User: My target is a plasmid stabilization protein from Flavobacteriales: MKVIYSKNALITLHEIIEFLEYRWTEKEIQNLNNDLEKLIESLRDKIISYPKIDSKANLRFAFIGKKQIKVFFETHNDSVEILLFWANKKDPKHLKFLLNLK

My starting minibinder is: MEKINDPKEAVRLMMKMLRRAKRKGASKEIRQFLLNILKNIIESFDEKEFEELKDELEEFVEDYDFDSEEDKEKFKKFLEEKLKEFQ

Co-folded model of the target and the binder:
Amino acid sequence: MKVIYSKNALITLHEIIEFLEYRWTEKEIQNLNNDLEKLIESLRDKIISYPKIDSKANLRFAFIGKKQIKVFFETHNDSVEILLFWANKKDPKHLKFLLNLK
Amino acid sequence: MEKINDPKEAVRLMMKMLRRAKRKGASKEIRQFLLNILKNIIESFDEKEFEELKDELEEFVEDYDFDSEEDKEKFKKFLEEKLKEFQ
């Protein structure tokens, strides 16, 4: 299973870094790392089913960081594409724009 | 066209982000988070992708300011294990 990071995923990751540095403790960031490792391993093993987003059949998400960060990804036969890292601050219109949703 | 679905470009961007994070004094935990993402991308490489970036990855290992020699050796071992997959 190939894991691919889109340009928007890396851009949104960069934006989150500053937020994490100012607001999260060392322990919380370590737990975030563990959550991401578990997510990637489960995606490679295909053991866990993640919630679909209603408007796209292959578009799914997972929570990391005690549900404060969503990881949006698209699943394919041979690959998973990580599309965004998204903190649970809201602009649902901007989120829909980045995911190319209605 | 503008999409980065190329794992090689993702690796190059992550290396740039890691160097910038170190220069700006980002915490060890933030740098480890980024390093883990870099490893996840490399783990998915096939032989051709790995060979195309091998020199860049070796240069990164030598030039990046790892927090310790132990951390540097762990990353080198990760790359060596990946290379063994193709032999």

How does it sit?

Model: Its second helix lays Ile30, Phe33, Leu34 and Ile37 across a hydrophobic patch that includes target Leu13, Ile17 and Leu36. Its first helix covers target Leu10 and His14. All structures and binding changes here are computed predictions, not observations.

User: The start is our first reference, and substitutions always refer to the binder. Phe33 and Ile37 touch target Leu13 and Leu36, while Ser44 hydrogen-bonds to target Val3 and Arg44. Will the target be bound less tightly after p.Phe33Tyr, p.Ile37Met and p.Ser44Asp?

Model: Yes, much less tightly, by prediction. Asp44 forms a salt bridge with target Arg44, but hydrogen bonds to target Val3, Glu21 and Glu37 disappear, perhaps outweighing it.

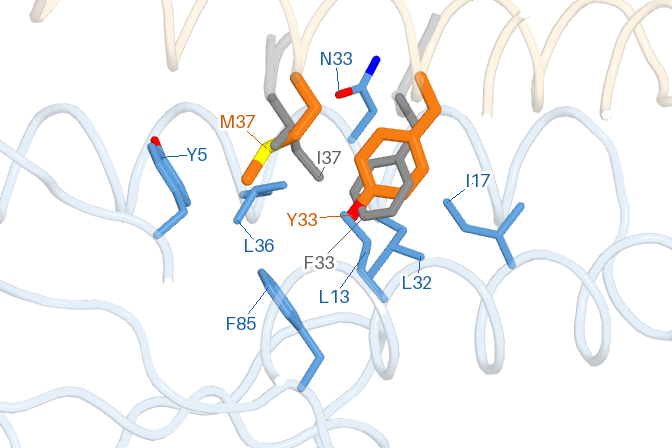
Binder p.Phe33Tyr and p.Ile37Met, with old side chains gray, new ones orange, and target residues including Tyr5, Leu13 and Leu36 blue. The close-ups each come from a single predicted structure, whose polar contacts are dashed; a bond that most other predictions lack is treated as absent in the text.

User: Ala10 grazes target Tyr5 and Leu10, and Phe33 and Ser44 sit as before. Can p.Ala10Ile, p.Phe33Met and p.Ser44Ala be regarded as beneficial?

Model: Yes, they are predicted to be beneficial, and all enter the reference. Ile10 meets target Lys7, Met33 target Asn33, and Ala44 target Lys2. Binder Glu9 also pairs with target Lys7. Flexible methionine may fit better than a ring, though no substitution is isolated.

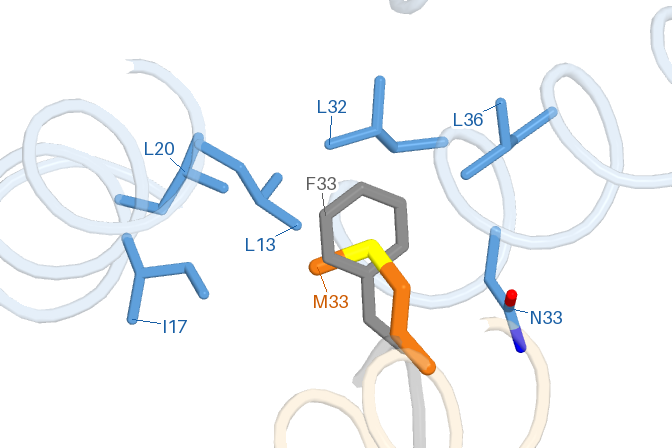
Binder p.Phe33Met beside target Leu13, Leu32 and Asn33.

User: Ile10 and Ala44 make those contacts, and Leu34 touches target Ile17. Would adopting p.Ile10Glu, p.Leu34Ile and p.Ala44Gly improve our hit?

Model: No, a large predicted setback. Glu10 lies against target Tyr5 and Leu10, and Gly44 scarcely reaches target Lys2. Burying charge and loosening the helix may both cost.

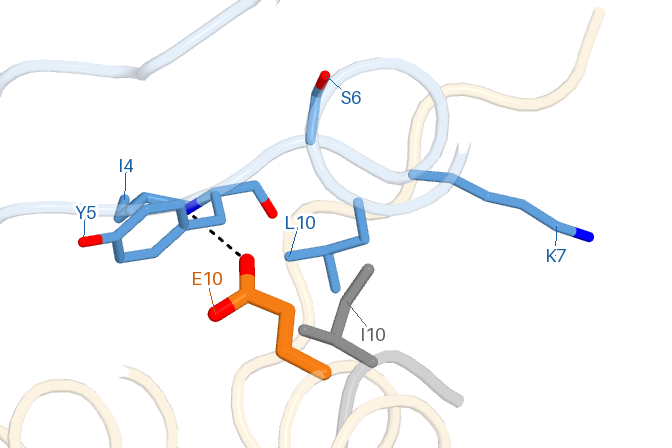
Binder p.Ile10Glu beside target Tyr5, Lys7 and Leu10.

User: Met14 touches target Leu10, and Arg20 target His14. Will binding be less tight after p.Met14Ala and p.Arg20Tyr?

Model: No, it is predicted to be tighter, and both are kept. Ala14 only brushes target Leu10, while Tyr20 rests on target His14. An aromatic neighbour may suit that histidine, but the credit cannot be divided.

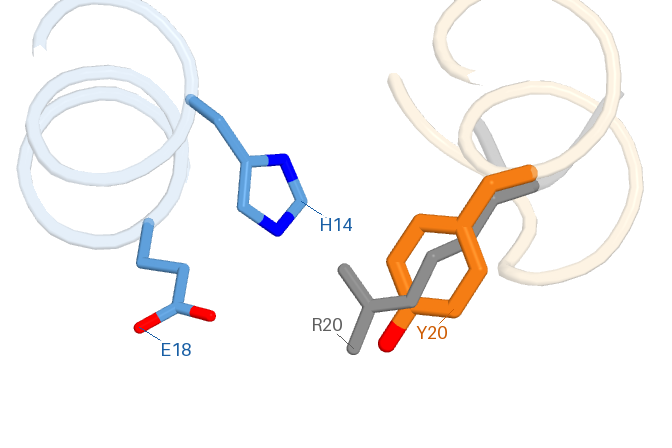
Binder p.Arg20Tyr beside target His14 and Glu18.

User: Ile30 contacts target Ile17, Leu20, Glu21 and Ile29, Leu34 touches target Ile17, and Ala44 has a backbone hydrogen bond with target Lys2. Are p.Ile30Thr, p.Leu34Ile and p.Ala44Ile beneficial?

Model: No, they are modelled as detrimental. Ile44 reaches target Ile4, and Thr30 hydrogen-bonds to target Glu21 but leaves target Leu20 and Ile29. Lost hydrophobic cover may be responsible.

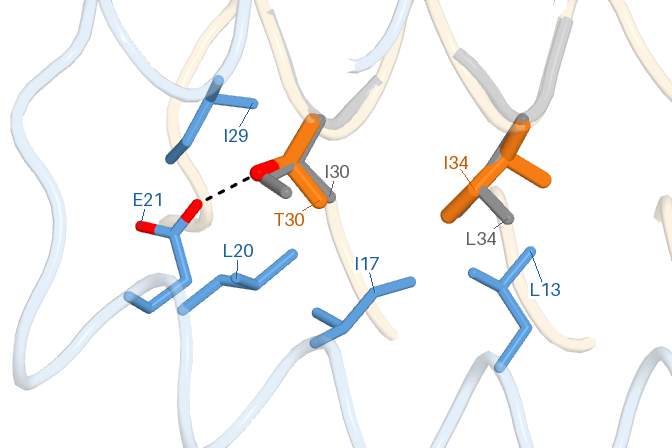
Binder p.Ile30Thr and p.Leu34Ile beside target Ile17, Glu21 and Ile29.

User: Leu13 touches target Leu10, Ser27 has a backbone hydrogen bond with target Glu21, and Met33 meets target Ile17 and Asn33. Would p.Leu13Phe, p.Ser27Asp and p.Met33Ala improve on the reference?

Model: No, a major computed setback, with no reliable placement. Aspartate might repel target Glu21, and alanine might leave a cavity.

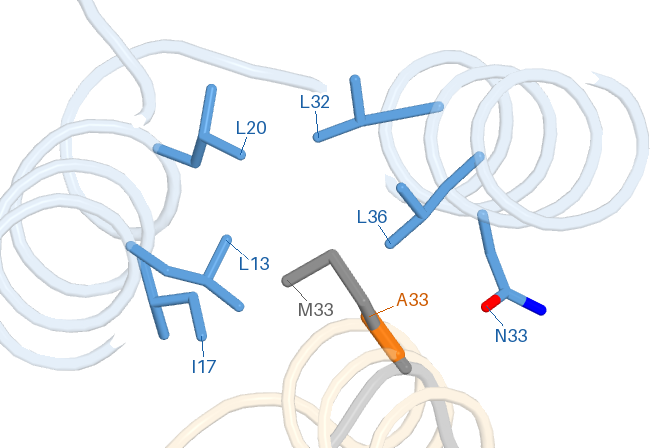
Binder p.Met33Ala beside target Ile17, Leu32 and Asn33.

User: Ala14 brushes target Leu10, Met17 covers target Leu10 and His14, and Met33 sits as before. Will the target be held less tightly after p.Ala14Leu, p.Met17Arg and p.Met33Phe?

Model: Yes, far less tightly in the model. Phe33 regains its starting contacts, but Leu14 and Arg17 hardly engage. Charge may be unwelcome beside target Leu10.

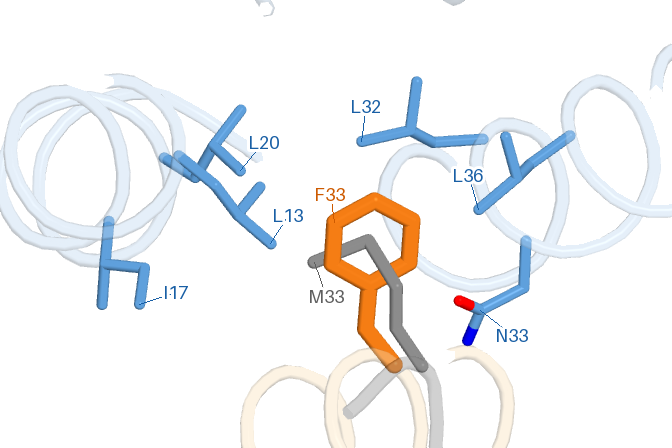
Binder p.Met33Phe beside target Leu13, Leu32 and Leu36.

User: Ile10 touches target Lys7, Ser27 bonds to target Glu21, and Glu29 lies against target Glu26, Ile29 and Gln30. Can p.Ile10Val, p.Ser27Tyr and p.Glu29Phe be considered beneficial?

Model: No, they are predicted to be strongly detrimental. The rings might crowd the binder's loop region, but the binding arrangement is too uncertain to tell.

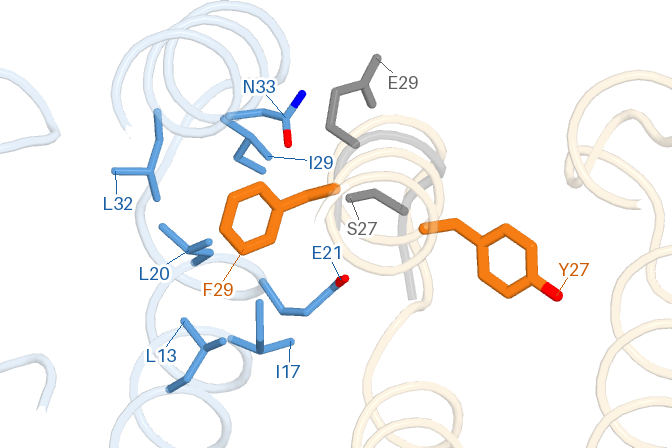
Binder p.Glu29Phe and p.Ser27Tyr with target Ile17, Glu21 and Ile29.

User: Ile4 has no stable contact, Asn36 hydrogen-bonds to target Asn33 and Glu37, and Ala44 to target Lys2. Would p.Ile4Leu, p.Asn36Gln and p.Ala44Tyr improve our hit?

Model: No, a large setback is expected. Tyr44 hydrogen-bonds to target Arg44 while binder Asn40 loses that bond, Gln36 only skims target Glu37, and Leu4 stays unengaged. The disturbed polar network is a plausible cause.

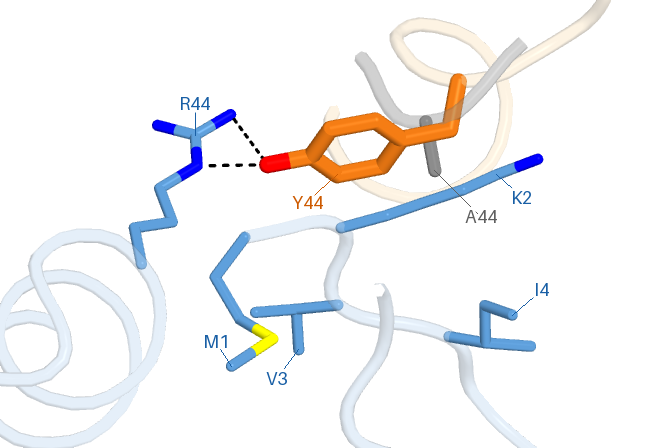
Binder p.Ala44Tyr beside target Lys2, Val3 and Arg44.

User: Ile10 meets target Lys7, Ile37 target Tyr5 and Leu36, and Ala44 target Lys2. Will binding weaken after p.Ile10Lys, p.Ile37Val and p.Ala44Ser?

Model: Yes, greatly, the model predicts. Lys10 shifts to target Tyr5, Ser6 and Leu10, Val37 loses target Leu36, and Ser44 keeps target Lys2. Partly burying the new lysine may be costly, despite its hydrogen bond to the target backbone.

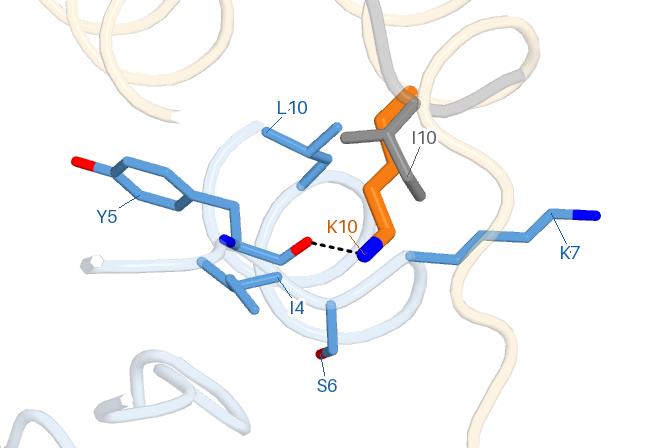
Binder p.Ile10Lys beside target Tyr5, Ser6 and Leu10.

User: Ala26 grazes target Glu21, Glu29 adjoins target Glu26, and Met33 touches target Ile17 and Asn33. Do p.Ala26Asn, p.Glu29His and p.Met33Tyr benefit engagement?

Model: No, they are computed to be highly detrimental. No dependable pose emerges to explain why, though both candidates with Tyr33 fare badly.

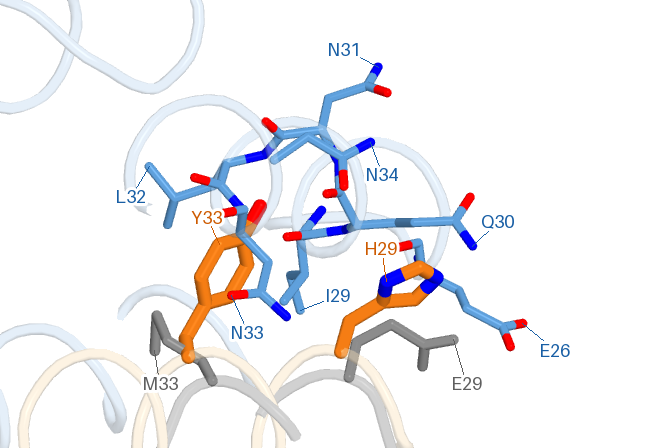
Binder p.Met33Tyr and p.Glu29His, overlaid on the reference pose, beside target Glu26, Ile29 and Asn33.

User: Asn36 bonds to target Asn33 and Glu37, and Ile41 touches target Tyr5. Would switching to p.Asn36Ser and p.Ile41Val be an improvement?

Model: No, a predicted setback. Val41 keeps target Tyr5, but Ser36 loses the hydrogen bonds, probably because it is too short.

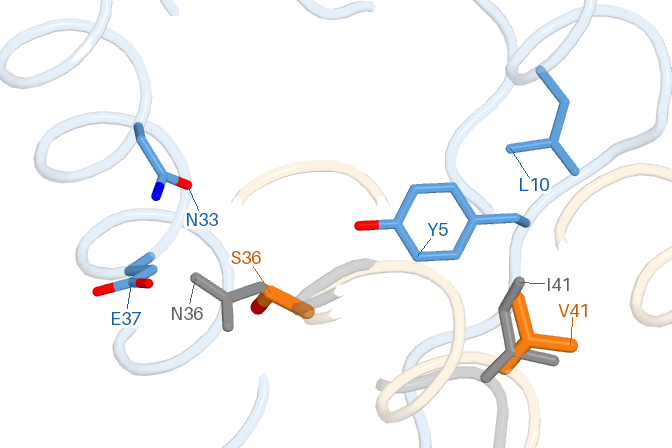
Binder p.Asn36Ser and p.Ile41Val beside target Tyr5, Asn33 and Glu37.

User: Ala26 still grazes target Glu21, and Met33 touches target Ile17 and Asn33. Will the target be bound less tightly after p.Ala26Pro and p.Met33Phe?

Model: Yes, less tightly, by prediction. Phe33 reaches target Leu13, Leu32 and Leu36, yet binder Ile30 loses target Glu21. Either the ring or the rigid proline may shift the helix.

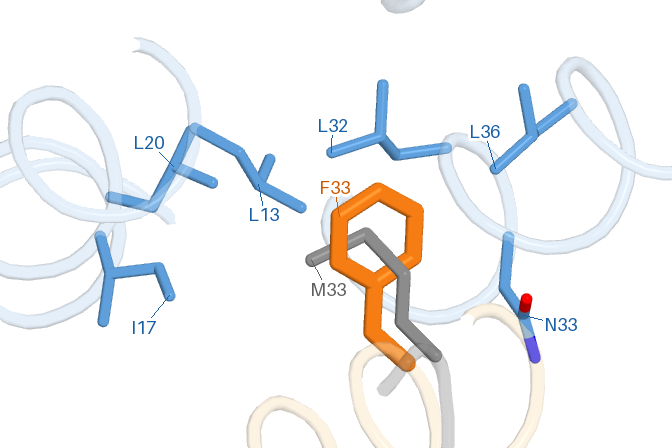
Binder p.Met33Phe beside target Leu13, Asn33 and Leu36.

User: Ile30 and Met33 both lean on target Ile17. Can p.Ile30Trp and p.Met33Ser be regarded as beneficial?

Model: No, they are modelled as severely detrimental, without a trustworthy placement. Tryptophan may overfill its site while serine removes hydrophobic contact.

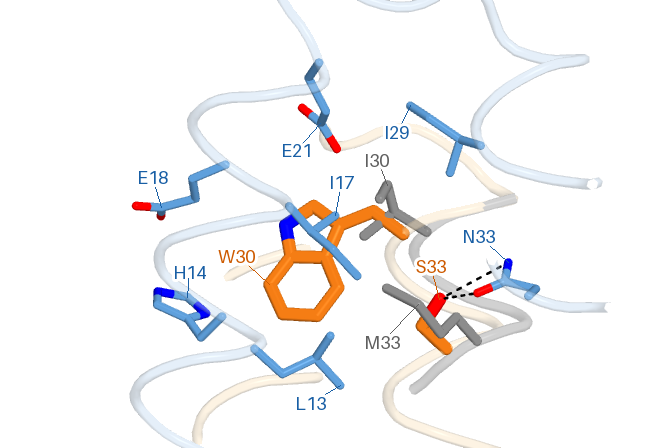
Binder p.Ile30Trp and p.Met33Ser with target Ile17, Ile29 and Asn33.

User: Met1 has no lasting contact, Glu29 sits near the like-charged target Glu26, and Ile37 touches target Tyr5 and Leu36. Would p.Met1Asn, p.Glu29Ala and p.Ile37Val improve our hit?

Model: Yes, a predicted improvement, and this becomes the reference. Ala29 gains a backbone hydrogen bond with target Glu26, which also bonds to binder Ser27. Val37 keeps target Tyr5, and Asn1 stays free. Relief of charge repulsion is a likely contributor, though not isolated.

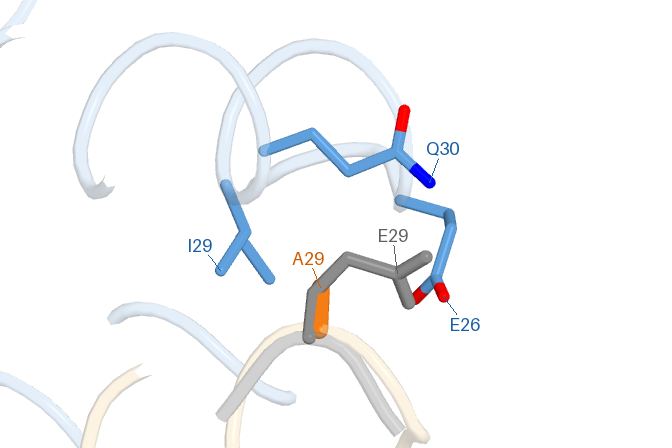
Binder p.Glu29Ala beside target Glu26, Ile29 and Gln30.

User: Lys3 lacks stable contacts, Met17 covers target Leu10 and His14, and Glu49 brushes target Lys2. Will binding be less tight after p.Lys3Arg, p.Met17Ile and p.Glu49Asp?

Model: No, about equally tight in the model, so the reference stays. Ile17 preserves those contacts, which apparently suffices, while Arg3 and Asp49 make no steady ones.

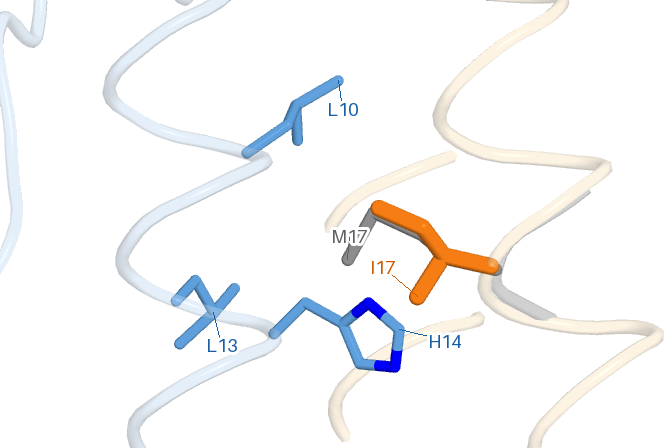
Binder p.Met17Ile beside target Leu10, Leu13 and His14.

User: Met17 sits as before, Ile41 touches target Tyr5 and Leu10, and Glu43 target Arg44. Are p.Met17Val, p.Ile41Gln and p.Glu43Asp beneficial?

Model: No, they are predicted to be detrimental. Gln41 bonds to the backbone of target Tyr5 and Asp43 pairs with target Arg44, but Val17 and Gln41 both miss target Leu10. That packing may matter more.

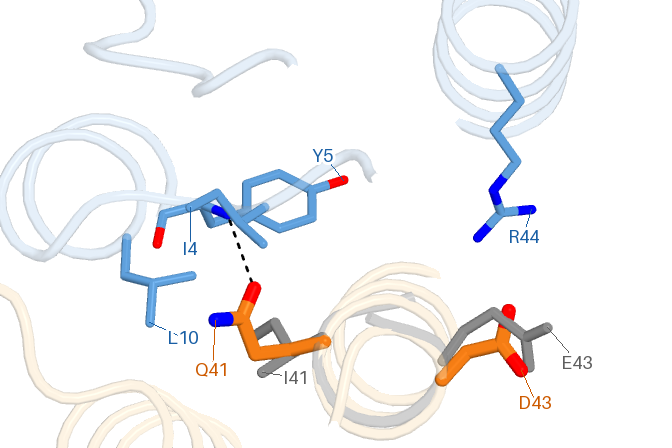
Binder p.Ile41Gln and p.Glu43Asp beside target Tyr5, Leu10 and Arg44.

User: Lys28 skims target Glu26, and Glu43 rests on target Arg44. Would p.Lys28Val and p.Glu43Ala improve on the reference?

Model: No, the predicted change is lateral and is not kept. Both new residues only graze those partners, suggesting peripheral positions.

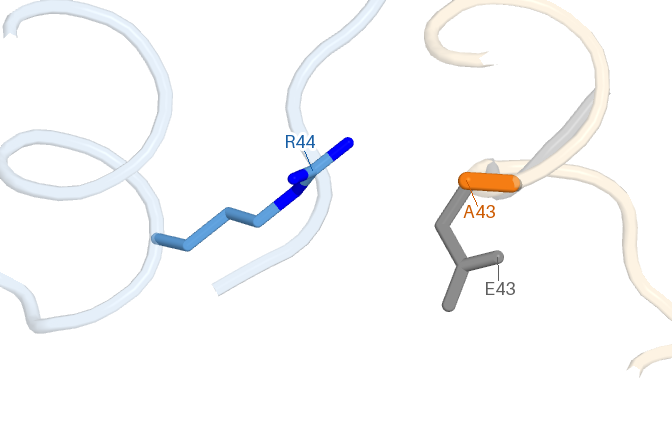
Binder p.Glu43Ala beside target Arg44.

User: Which design is best overall?

Model: The one carrying p.Met1Asn, p.Ala10Ile, p.Met14Ala, p.Arg20Tyr, p.Glu29Ala, p.Phe33Met, p.Ile37Val and p.Ser44Ala. It is predicted to bind far better than the start, with a confidently modelled interface.

Its sequence is: NEKINDPKEIVRLAMKMLRYAKRKGASKAIRQMLLNVLKNIIEAFDEKEFEELKDELEEFVEDYDFDSEEDKEKFKKFLEEKLKEFQ

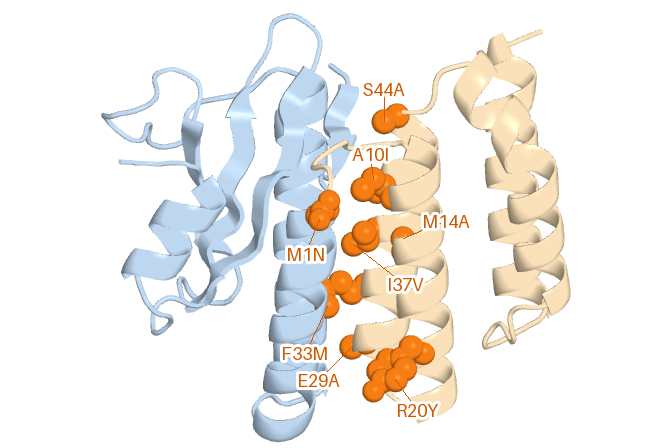
The final complex, with the target pale blue, the binder pale orange, and side chains differing from the start as orange spheres.

User: What does this target want from a binder?

Model: The predictions favor medium-sized hydrophobic side chains at the centre: binder Ile30, Met33 and Leu34 around target Ile17, Val37 and Ile41 on target Tyr5, and Leu13 and methionine or isoleucine at 17 on target Leu10. Nearby, they favor binder Ile10 against target Lys7, Tyr20 against target His14, and small, neutral alanines at 29 and 44. Binder Ser27, Asn36 and Asn40 supply polar partners for target Glu21, Glu26, Glu37 and Arg44.

They disfavor charge at binder positions 10 and 17, rings or very small residues at 33, polar or oversized replacements at 30, and trading hydrophobic packing for an extra hydrogen bond. Every candidate combines substitutions, so each single-position preference remains an inference.